# Recognition of a Roseburia Stage 0 sporulation protein A homolog by a minibinder

The surface covered by the starting binder comprises a short, partly hydrophobic helix, the edge of a neighboring strand, and a helix bearing basic side chains. It belongs to a Stage 0 sporulation protein A homolog from an unclassified Roseburia, and the sequence shown may be one domain of that protein. All structures and binding effects here come from computation rather than measurement.

Target: MKIAIIDDERPARSELRYLLSQVLPEAEIFEADGVKTADALMKEHIFQAIFLDINLGEVSGTVLASAIKEHQKKAAIVFVTAYQEYAVKAFELGAVDYILKPYDLDRIKKTLKRLEEQGYFAEEKETEKYEELDKLAVNAGDKIRLIDYRDIIYIEYNQRNSLIHTADNVYTENYTMTALTEKLEKKNFFRIHKSYLVNLQYMEELVPNLSNGYEVRLKHCPGELLPVSRSQIRHLKQLFEI

Starting binder, 63 residues: MTVKEILEEFIQEFPQLIDDELIGRLFQAAKEFYEEYGDDPGALEEFREKLREIVQEYLEKKQ

The two are predicted to dock like this:
């Protein structure tokens, strides 16, 4: 279970970390002191809960929360702040709780109980997984479409959105590549590059390039060669015993 | 009119009375009501009454 604390004041972060550790001793707690460090954390980890202060210097925590929700839709947002006037915005953003400073251990316990009751602390257990949920939800206009993993050819990141490529359509979503990799790598997907997650069932050719690297050609994508990062070349070759 | 707008009305009406307990109760009431009814116009007066009760109970407790 991963929890983030985002607050530009170290005493505030230390106090919250201490209280969280007393209630959730097995949680991994990560800290960020501003937007830049928070962005780095969001790119490297998927969080169950994010405790976020409104006042982060030049950028409001509500703006950061909006950005986080675009990339980690299942993460719980909890505001912890001295400012009462943002509660309506927090409600609009779908925050789980809004905590005014100063708070105590009992207040944190109430928030954590609420997170648990709403299912935010559900750990991935192999026996408790939805074993039949091999579908990815995407927005398709005014509805949510459920795409079978077998129909996904590859997923591409364009520095803003994930683009989910199927034979018939490309769907735009804001899932993080890290989240998609963790979800799909057990389902015959492989992260060939920081920007590409490929369904191995569609892999047709591994093409050497002039720079001693490799590119991949996929079934149903005849004009496309996708780069393989140097760090992934050995692993990819091992998958096909090359 | 929406759940958001009613919540905003109560928070703006009582700025000097708001502490963590009151704002937390108003916030959670809004979330619980919205999850059940959304912005159903037929239910919004009930929501307003719910918030009114929370404020009154809080004020009585402080006496």
């Amino acid at each position: 279970m991963k929890i983030a604390i985002i607050d530009d004041e170290r005493p505030a972060r230390s106090e919250l970390r201490y209280l969280l550790s007393q209630v959730l001793p097995e949680a991994e707690i990560f800290e960020a002191d501003g937007v830049k460090t928070a962005d780095a954390l969001m790119k490297e980890h998927i969080f169950q809960a994010i405790f976020l202060d409104i006042n982060l210097g030049e950028v409001s925590g509500t703006v950061l929360a909006s950005a986080i929700k675009e990339h980690q839709k299942k993460a719980a947002i909890v505001f912890v702040t001295a400012y009462q006037e943002y509660a309506v915005k927090a409600f609009e953003l779908g925050a789980v709780d809004y905590i005014l400073k100063p708070y105590d251990l009992d207040r944190i316990k109430k928030t954590l109980k609420r997170l648990e009751e709403q299912g935010y602390f559900a750990e991935e257990k192999e026996t408790e997984k939805y074993e039949e949920l091999d579908k990815l939800a995407v927005n398709a206009g005014d509805k949510i479409r459920l795409i079978d993993y077998r129909d996904i050819i590859y997923i591409e990141y364009n520095q803003r959105n994930s683009l989910i490529h199927t034979a018939d359509n490309v769907y735009t979503e804001n899932y993080t590549m890290t989240a998609l990799t963790e979800k799909l790598e057990k389902k015959n997907f492989f992260r060939i590059h920081k920007s590409y997650l490929v369904n191995l069932q569609y892999m047709e050719e591994l093409v050497p390039n002039l720079s001693n690297g490799y590119e991949v050609r996929l079934k149903h994508c005849p004009g496309e060669l996708l780069p393989v990062s140097r760090s992934q070349i050995r692993h990819l070759k091992q998958l096909f015993e090359i | 009119m929406t759940v958001k707008e009613i919540l905003e009305e109560f928070i703006q009406e009582f700025p000097q009375l708001i502490d963590d307990e009151l704002i937390g109760r108003l916030f959670q009431a809004a979330k619980e009501f919205y999850e059940e009814y959304g912005d159903d116009p037929g239910a919004l007066e009930e929501f307003r009454e719910k918030l009114r009760e929370i404020v009154q109970e809080y004020l009585e407790k402080k006496q």

Substitutions are always in the binder, and each variant is built from and compared with the best design so far.

## 1. V3T + F27M

Binder V3 touches target F91, while F27 lies against target A90, F91, A95, D97 and Y98. With these substitutions, the binder is predicted to end up binding far worse. No reliable bound arrangement emerges. Losing the aromatic ring may matter, but the two effects cannot be separated here.

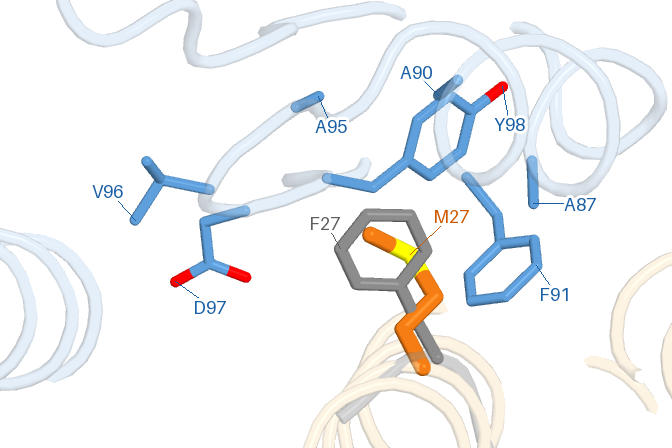
F27M beside target A90, F91 and Y98, with the old side chain gray, the new one orange and target residues blue. In every panel, a dashed line is a polar contact in that particular model; only those that persist from model to model count as bonds in the text.

## 2. L7Q + E8Q + A30M + Y34Q

Binder L7, A30 and Y34 surround target F91, and E8 touches target V88. This variant is annotated as strongly affinity-lowering in the prediction, and its placement is uncertain. Polar glutamines and a bulkier residue 30 may spoil the hydrophobic enclosure of F91.

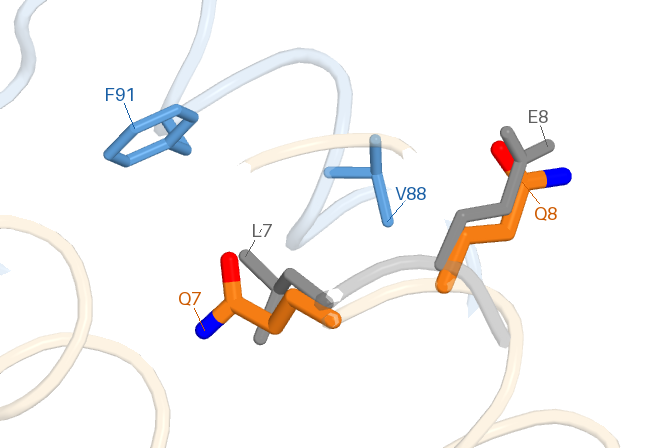
L7Q and E8Q near target V88 and F91.

## 3. I18M

I18, in a binder loop, rests against target Q84. After I18M, the predicted affinity is higher, and this becomes the best design so far. Methionine touches the same residue, so the contacts do not explain the gain, although an unbranched chain may fit more easily.

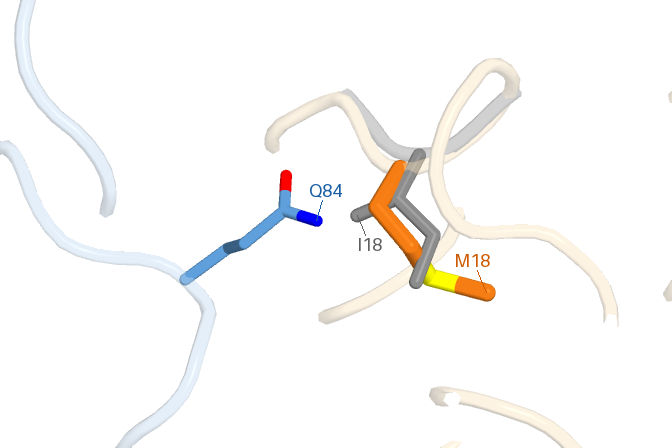
I18M beside target Q84.

## 4. K4M

Binder K4 lies along target V88, F91 and E92, forming a salt bridge with E92. As for K4M, the binder ends up binding far worse in the model. Methionine preserves the packing but loses the salt bridge, suggesting that lysine's charge matters beside this acidic residue.

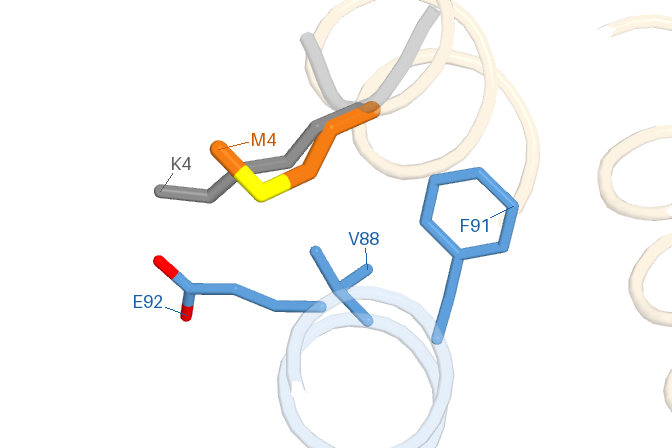
K4M with target V88, F91 and E92.

## 5. E8K

Binder E8 leans on target V88. Variant E8K is predicted to be roughly affinity-preserving and is not retained. Lysine also touches V88, so the contact probably depends on the side chain's methylene groups more than its charge.

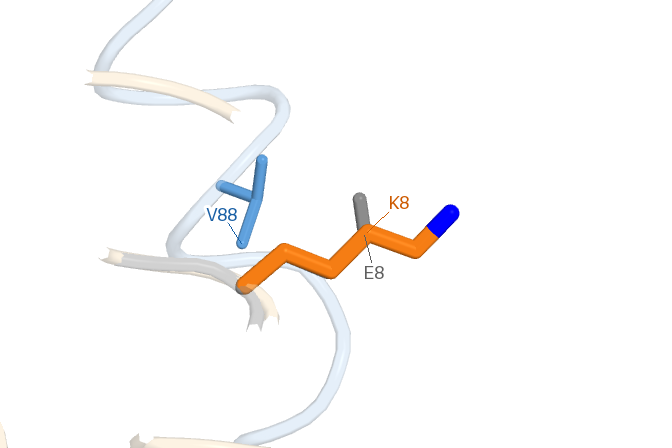
E8K beside target V88.

## 6. I11L + F27N + Q28W + Y34R

Binder I11 grazes target A87 and V88, F27 spans the target's helix and strand, and Y34 touches target F91. Binder Q28 hydrogen-bonds to target D97, R114 and the V96 backbone. After these substitutions, the computed affinity is far lower, with no dependable pose. Aromatic packing and hydrogen bonding are probably both disrupted.

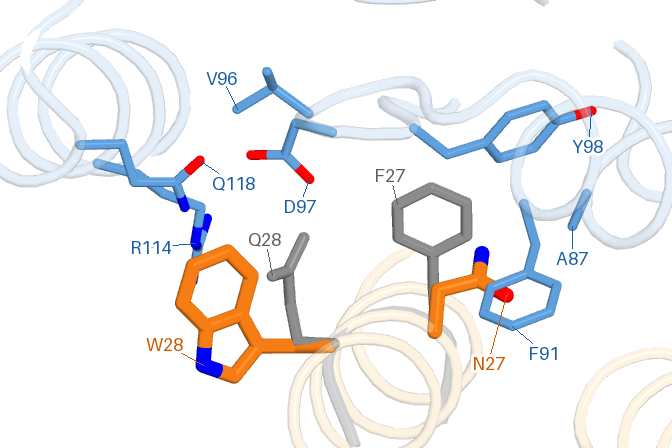
F27N and Q28W among target F91, V96, D97, Y98 and R114.

## 7. V3W + L7M + Y34F + D40Q

Binder V3, L7 and Y34 meet target F91, L7 also reaches target V88, and D40 has no persistent contact. This binder is expected to bind far worse, and the model cannot place it confidently. Tryptophan may crowd F91, though no substitution can be singled out.

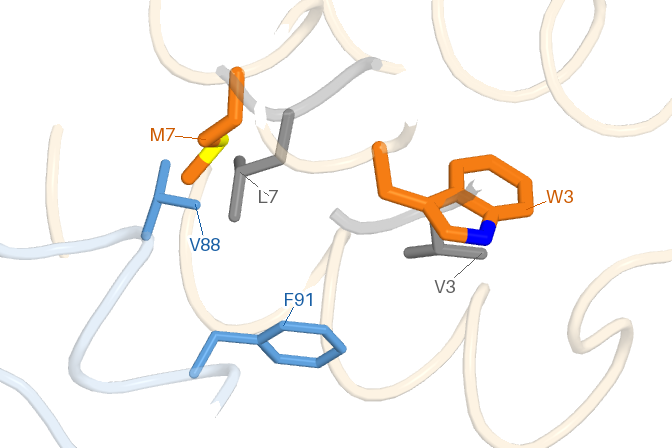
L7M and V3W near target V88 and F91.

## 8. D20Y + I23E

Binder D20 hydrogen-bonds to the target's L100 backbone and forms a salt bridge with its R107. Binder I23 sits among target Q84, A87, Y98 and L100. The pair is annotated as strongly affinity-lowering by computation, without a settled pose. Burying a carboxylate at 23 could be costly, as could tyrosine's bulk at 20.

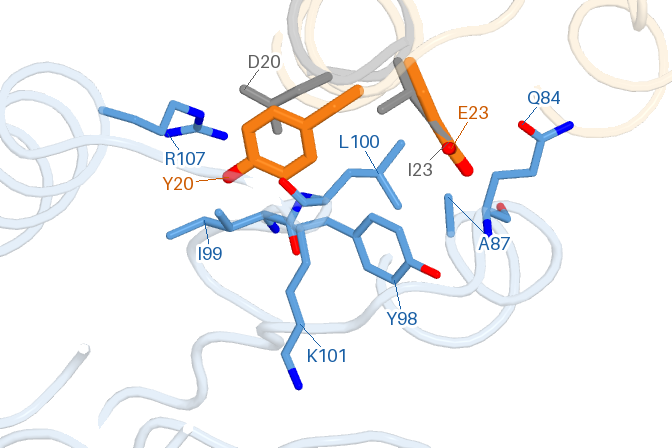
I23E and D20Y near target A87, Y98, L100 and R107.

## 9. D20K + F27D

Binder D20 pairs with target R107, and F27 covers the patch between target F91 and Y98. After both substitutions, the predicted affinity is far lower, and no credible complex forms in the model. Lysine would face a like charge, while aspartate would put a charge in a largely nonpolar site.

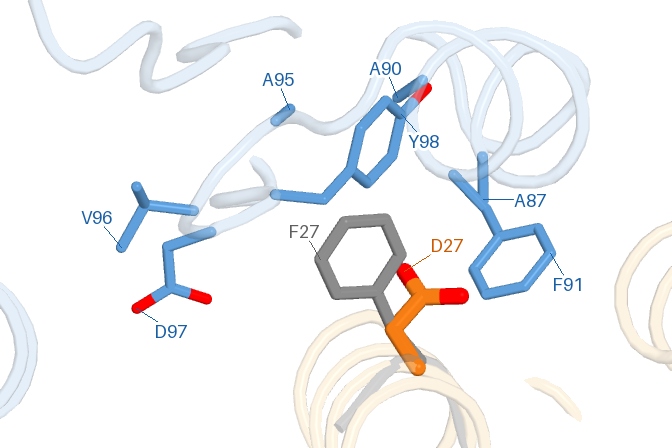
F27D among target A90, F91, D97 and Y98.

## 10. P15S + D20S + E35F + K61E

The binder's P15 backbone hydrogen-bonds to target Q84, D20 engages target L100 and R107, and E35 and K61 make no lasting contacts. The binder ends up binding better in the prediction, and all four substitutions are carried forward.

The pose shifts. Binder S20 keeps the hydrogen bond to L100, touches target Y103 and replaces the R107 salt bridge with a backbone hydrogen bond. Binder F35 reaches target K194 and hydrogen-bonds through backbone to target S231, while binder E21 gains a salt bridge with target K110. Binder S15 only brushes Q84, and E61 stays clear. The gain may reflect the new seating as a whole.

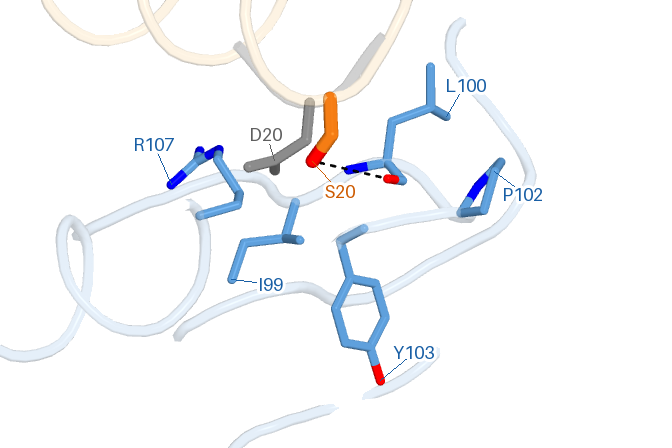
D20S beside target L100, Y103 and R107.

## 11. S20D + I23L + F35E + A43V

Binder S20 meets target L100, Y103 and R107; I23 meets target Q84, A87 and Y98; F35 meets target K194 and S231; and A43 has no steady partner. This variant is computed to be about affinity-preserving and is set aside. Binder D20 restores the R107 salt bridge and L23 adds target L100, but position 35 disengages and binder L7 leaves target V88. Gains and losses may cancel, or S20 and F35 may contribute little.

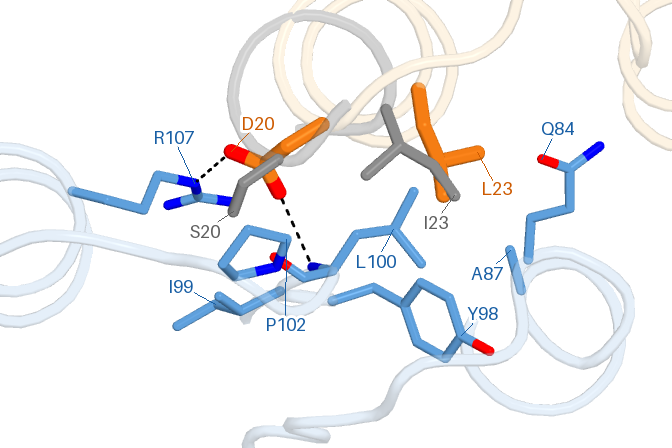
S20D and I23L with target Y98, L100 and R107.

## 12. E8G + M18Q

Binder E8 contacts target V88, and M18 contacts target Q84. After this pair, the modelled affinity is lower. Both new residues barely reach the target, and binder S20 loses target Y103 and R107. Binder I11 and S15 move closer to target A87 and Q84, respectively, apparently without compensating. Glycine may also destabilize the binder's first helix.

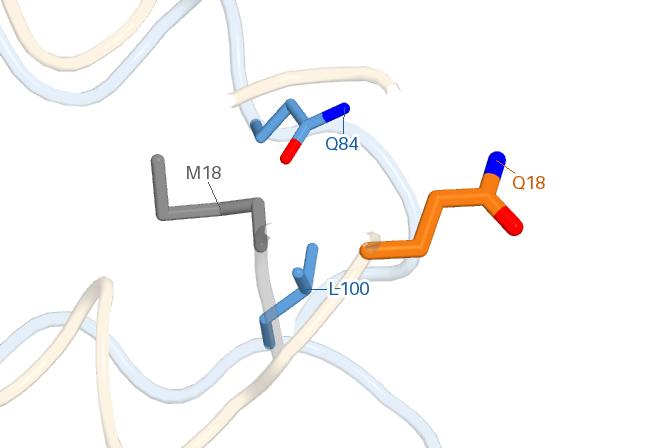
M18Q near target Q84 and L100.

## 13. F35L

Binder F35 rests on target K194, with a backbone hydrogen bond to target S231. As for F35L, the binder is predicted to bind about as well as before, and F35 stays. Leucine holds neither contact, which suggests that both are dispensable.

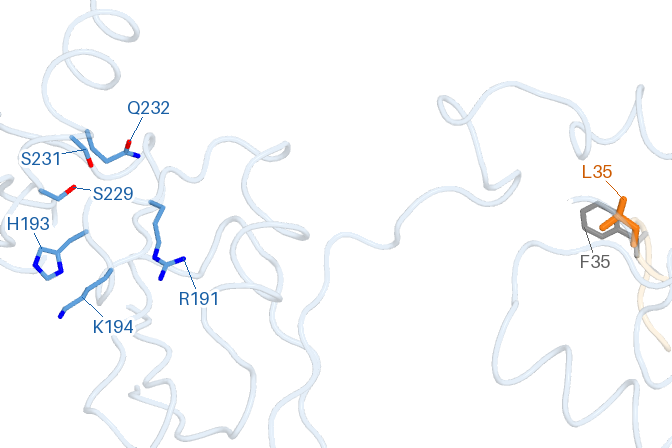
F35L near target H193, K194 and S231.

## 14. F27M

Binder F27 fits against target A87, A90, F91, A95, D97 and Y98. Variant F27M is annotated as strongly affinity-lowering in the model. Methionine loses A87, F91 and A95, and binder Q28 loses its hydrogen bond to the target's V96 backbone, although some peripheral contacts appear. A flexible chain seems unable to replace the broad ring, which could also account for variant 1.

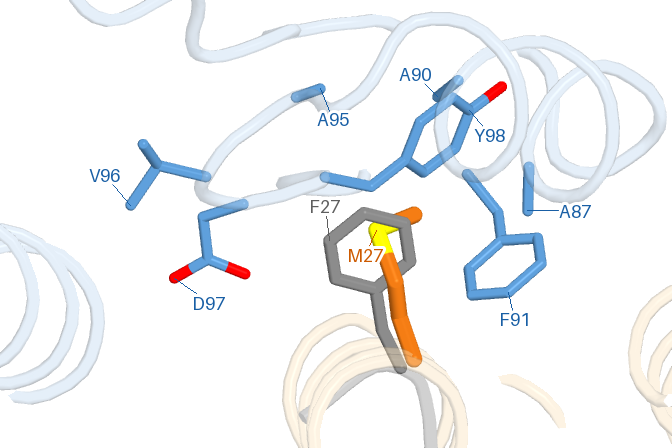
F27M with target A87, A90, F91, A95 and Y98.

## 15. E8R + I23M

Binder E8 touches target V88, and I23 touches target Q84, A87 and Y98. After these substitutions, the predicted affinity is higher, and both are kept. Arginine maintains the V88 contact, while methionine extends its packing to target L100. Better filling at 23 is plausible but unproven: the substitutions are not separated, and leucine also reaches L100 in variant 11 without a net gain.

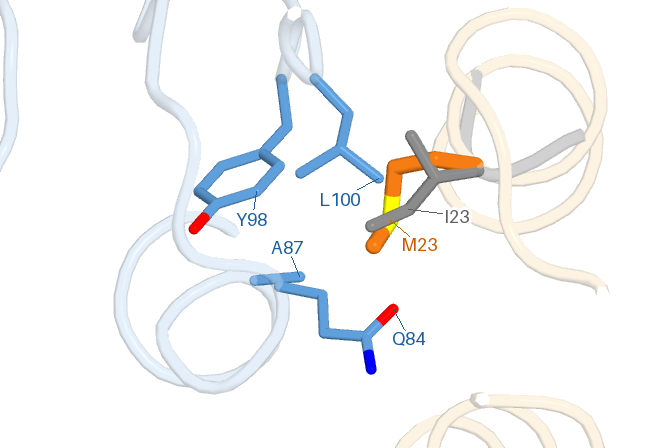
I23M among target Q84, A87, Y98 and L100.

## 16. F27L

Binder F27 bridges target A90, F91 and A95 to the strand residues D97 and Y98. With F27L, the binder ends up binding far worse by computation. Leucine loses A90 and A95, and binder Q28 gives up its hydrogen bonds to target V96 and D97. Hydrophobicity alone appears insufficient; the ring probably also positions its neighbor.

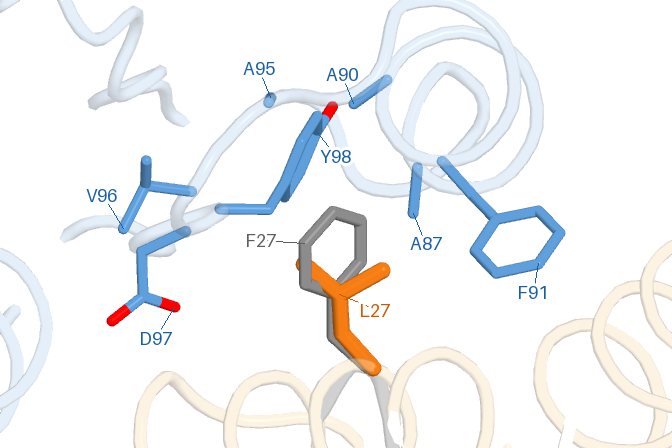
F27L with target A90, F91, A95, D97 and Y98.

## 17. K4N + S15F + E21F + E32D

Binder K4, E21 and E32 form salt bridges with target E92, K110 and R114, respectively, while S15 skims target Q84. This variant is predicted to be strongly affinity-lowering. Binder N4 only hydrogen-bonds to E92, and D32 no longer pairs with R114. Binder F15 packs against Q84, and F21 against target D104, D106, R107 and K110. The added packing apparently cannot repay the lost charge pairs, consistent with K4M.

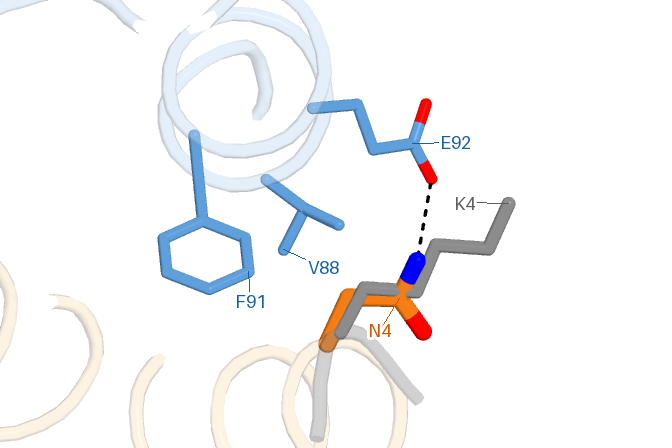
K4N with target V88, F91 and E92.

## What the target asks of a binder

The best design overall is variant 15, which carries E8R + P15S + I18M + D20S + I23M + E35F + K61E. It is predicted to bind far better than the starting binder, with a confidently modelled interface.

Final binder: MTVKEILREFIQEFSQLMDSELMGRLFQAAKEFYFEYGDDPGALEEFREKLREIVQEYLEEKQ

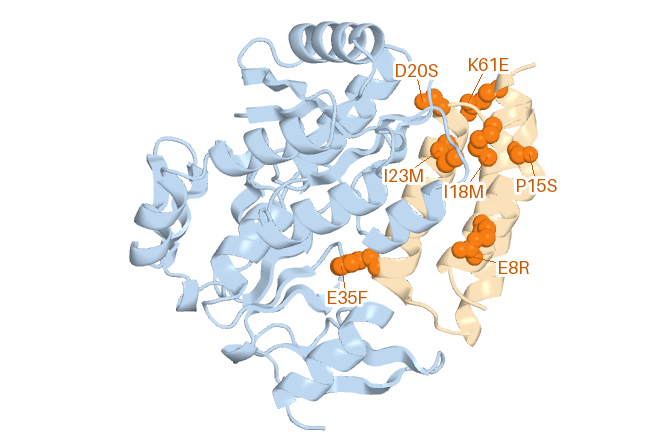
The final complex, with the target pale blue, the binder pale orange and side chains that differ from the start as orange spheres.

The predictions most clearly favor phenylalanine at binder position 27, between the target's F91 helix and Y98 strand, and lysine at 4, paired with target E92. They favor methionine over isoleucine at 18. Less directly, they support nonpolar packing around target F91 from binder V3, L7, A30 and Y34, a hydrophobic residue at 23, and serine or aspartate at 20 for the target's L100 backbone.

The best model also uses binder Q28 and K31 to hydrogen-bond along target A95 to D97, and binder E21 and E32 to pair with target K110 and R114. Binder E36, Y37 and D40 reach target R230, though their contribution is not isolated. Position 8 accepts long side chains of either charge, and 35 is tolerant.

The predictions argue against replacing the ring at 27 with an aliphatic chain or removing the charge at 4. With less certainty, they disfavor polar or oversized residues around target F91, a buried charge at 23, and trading salt bridges for extra packing.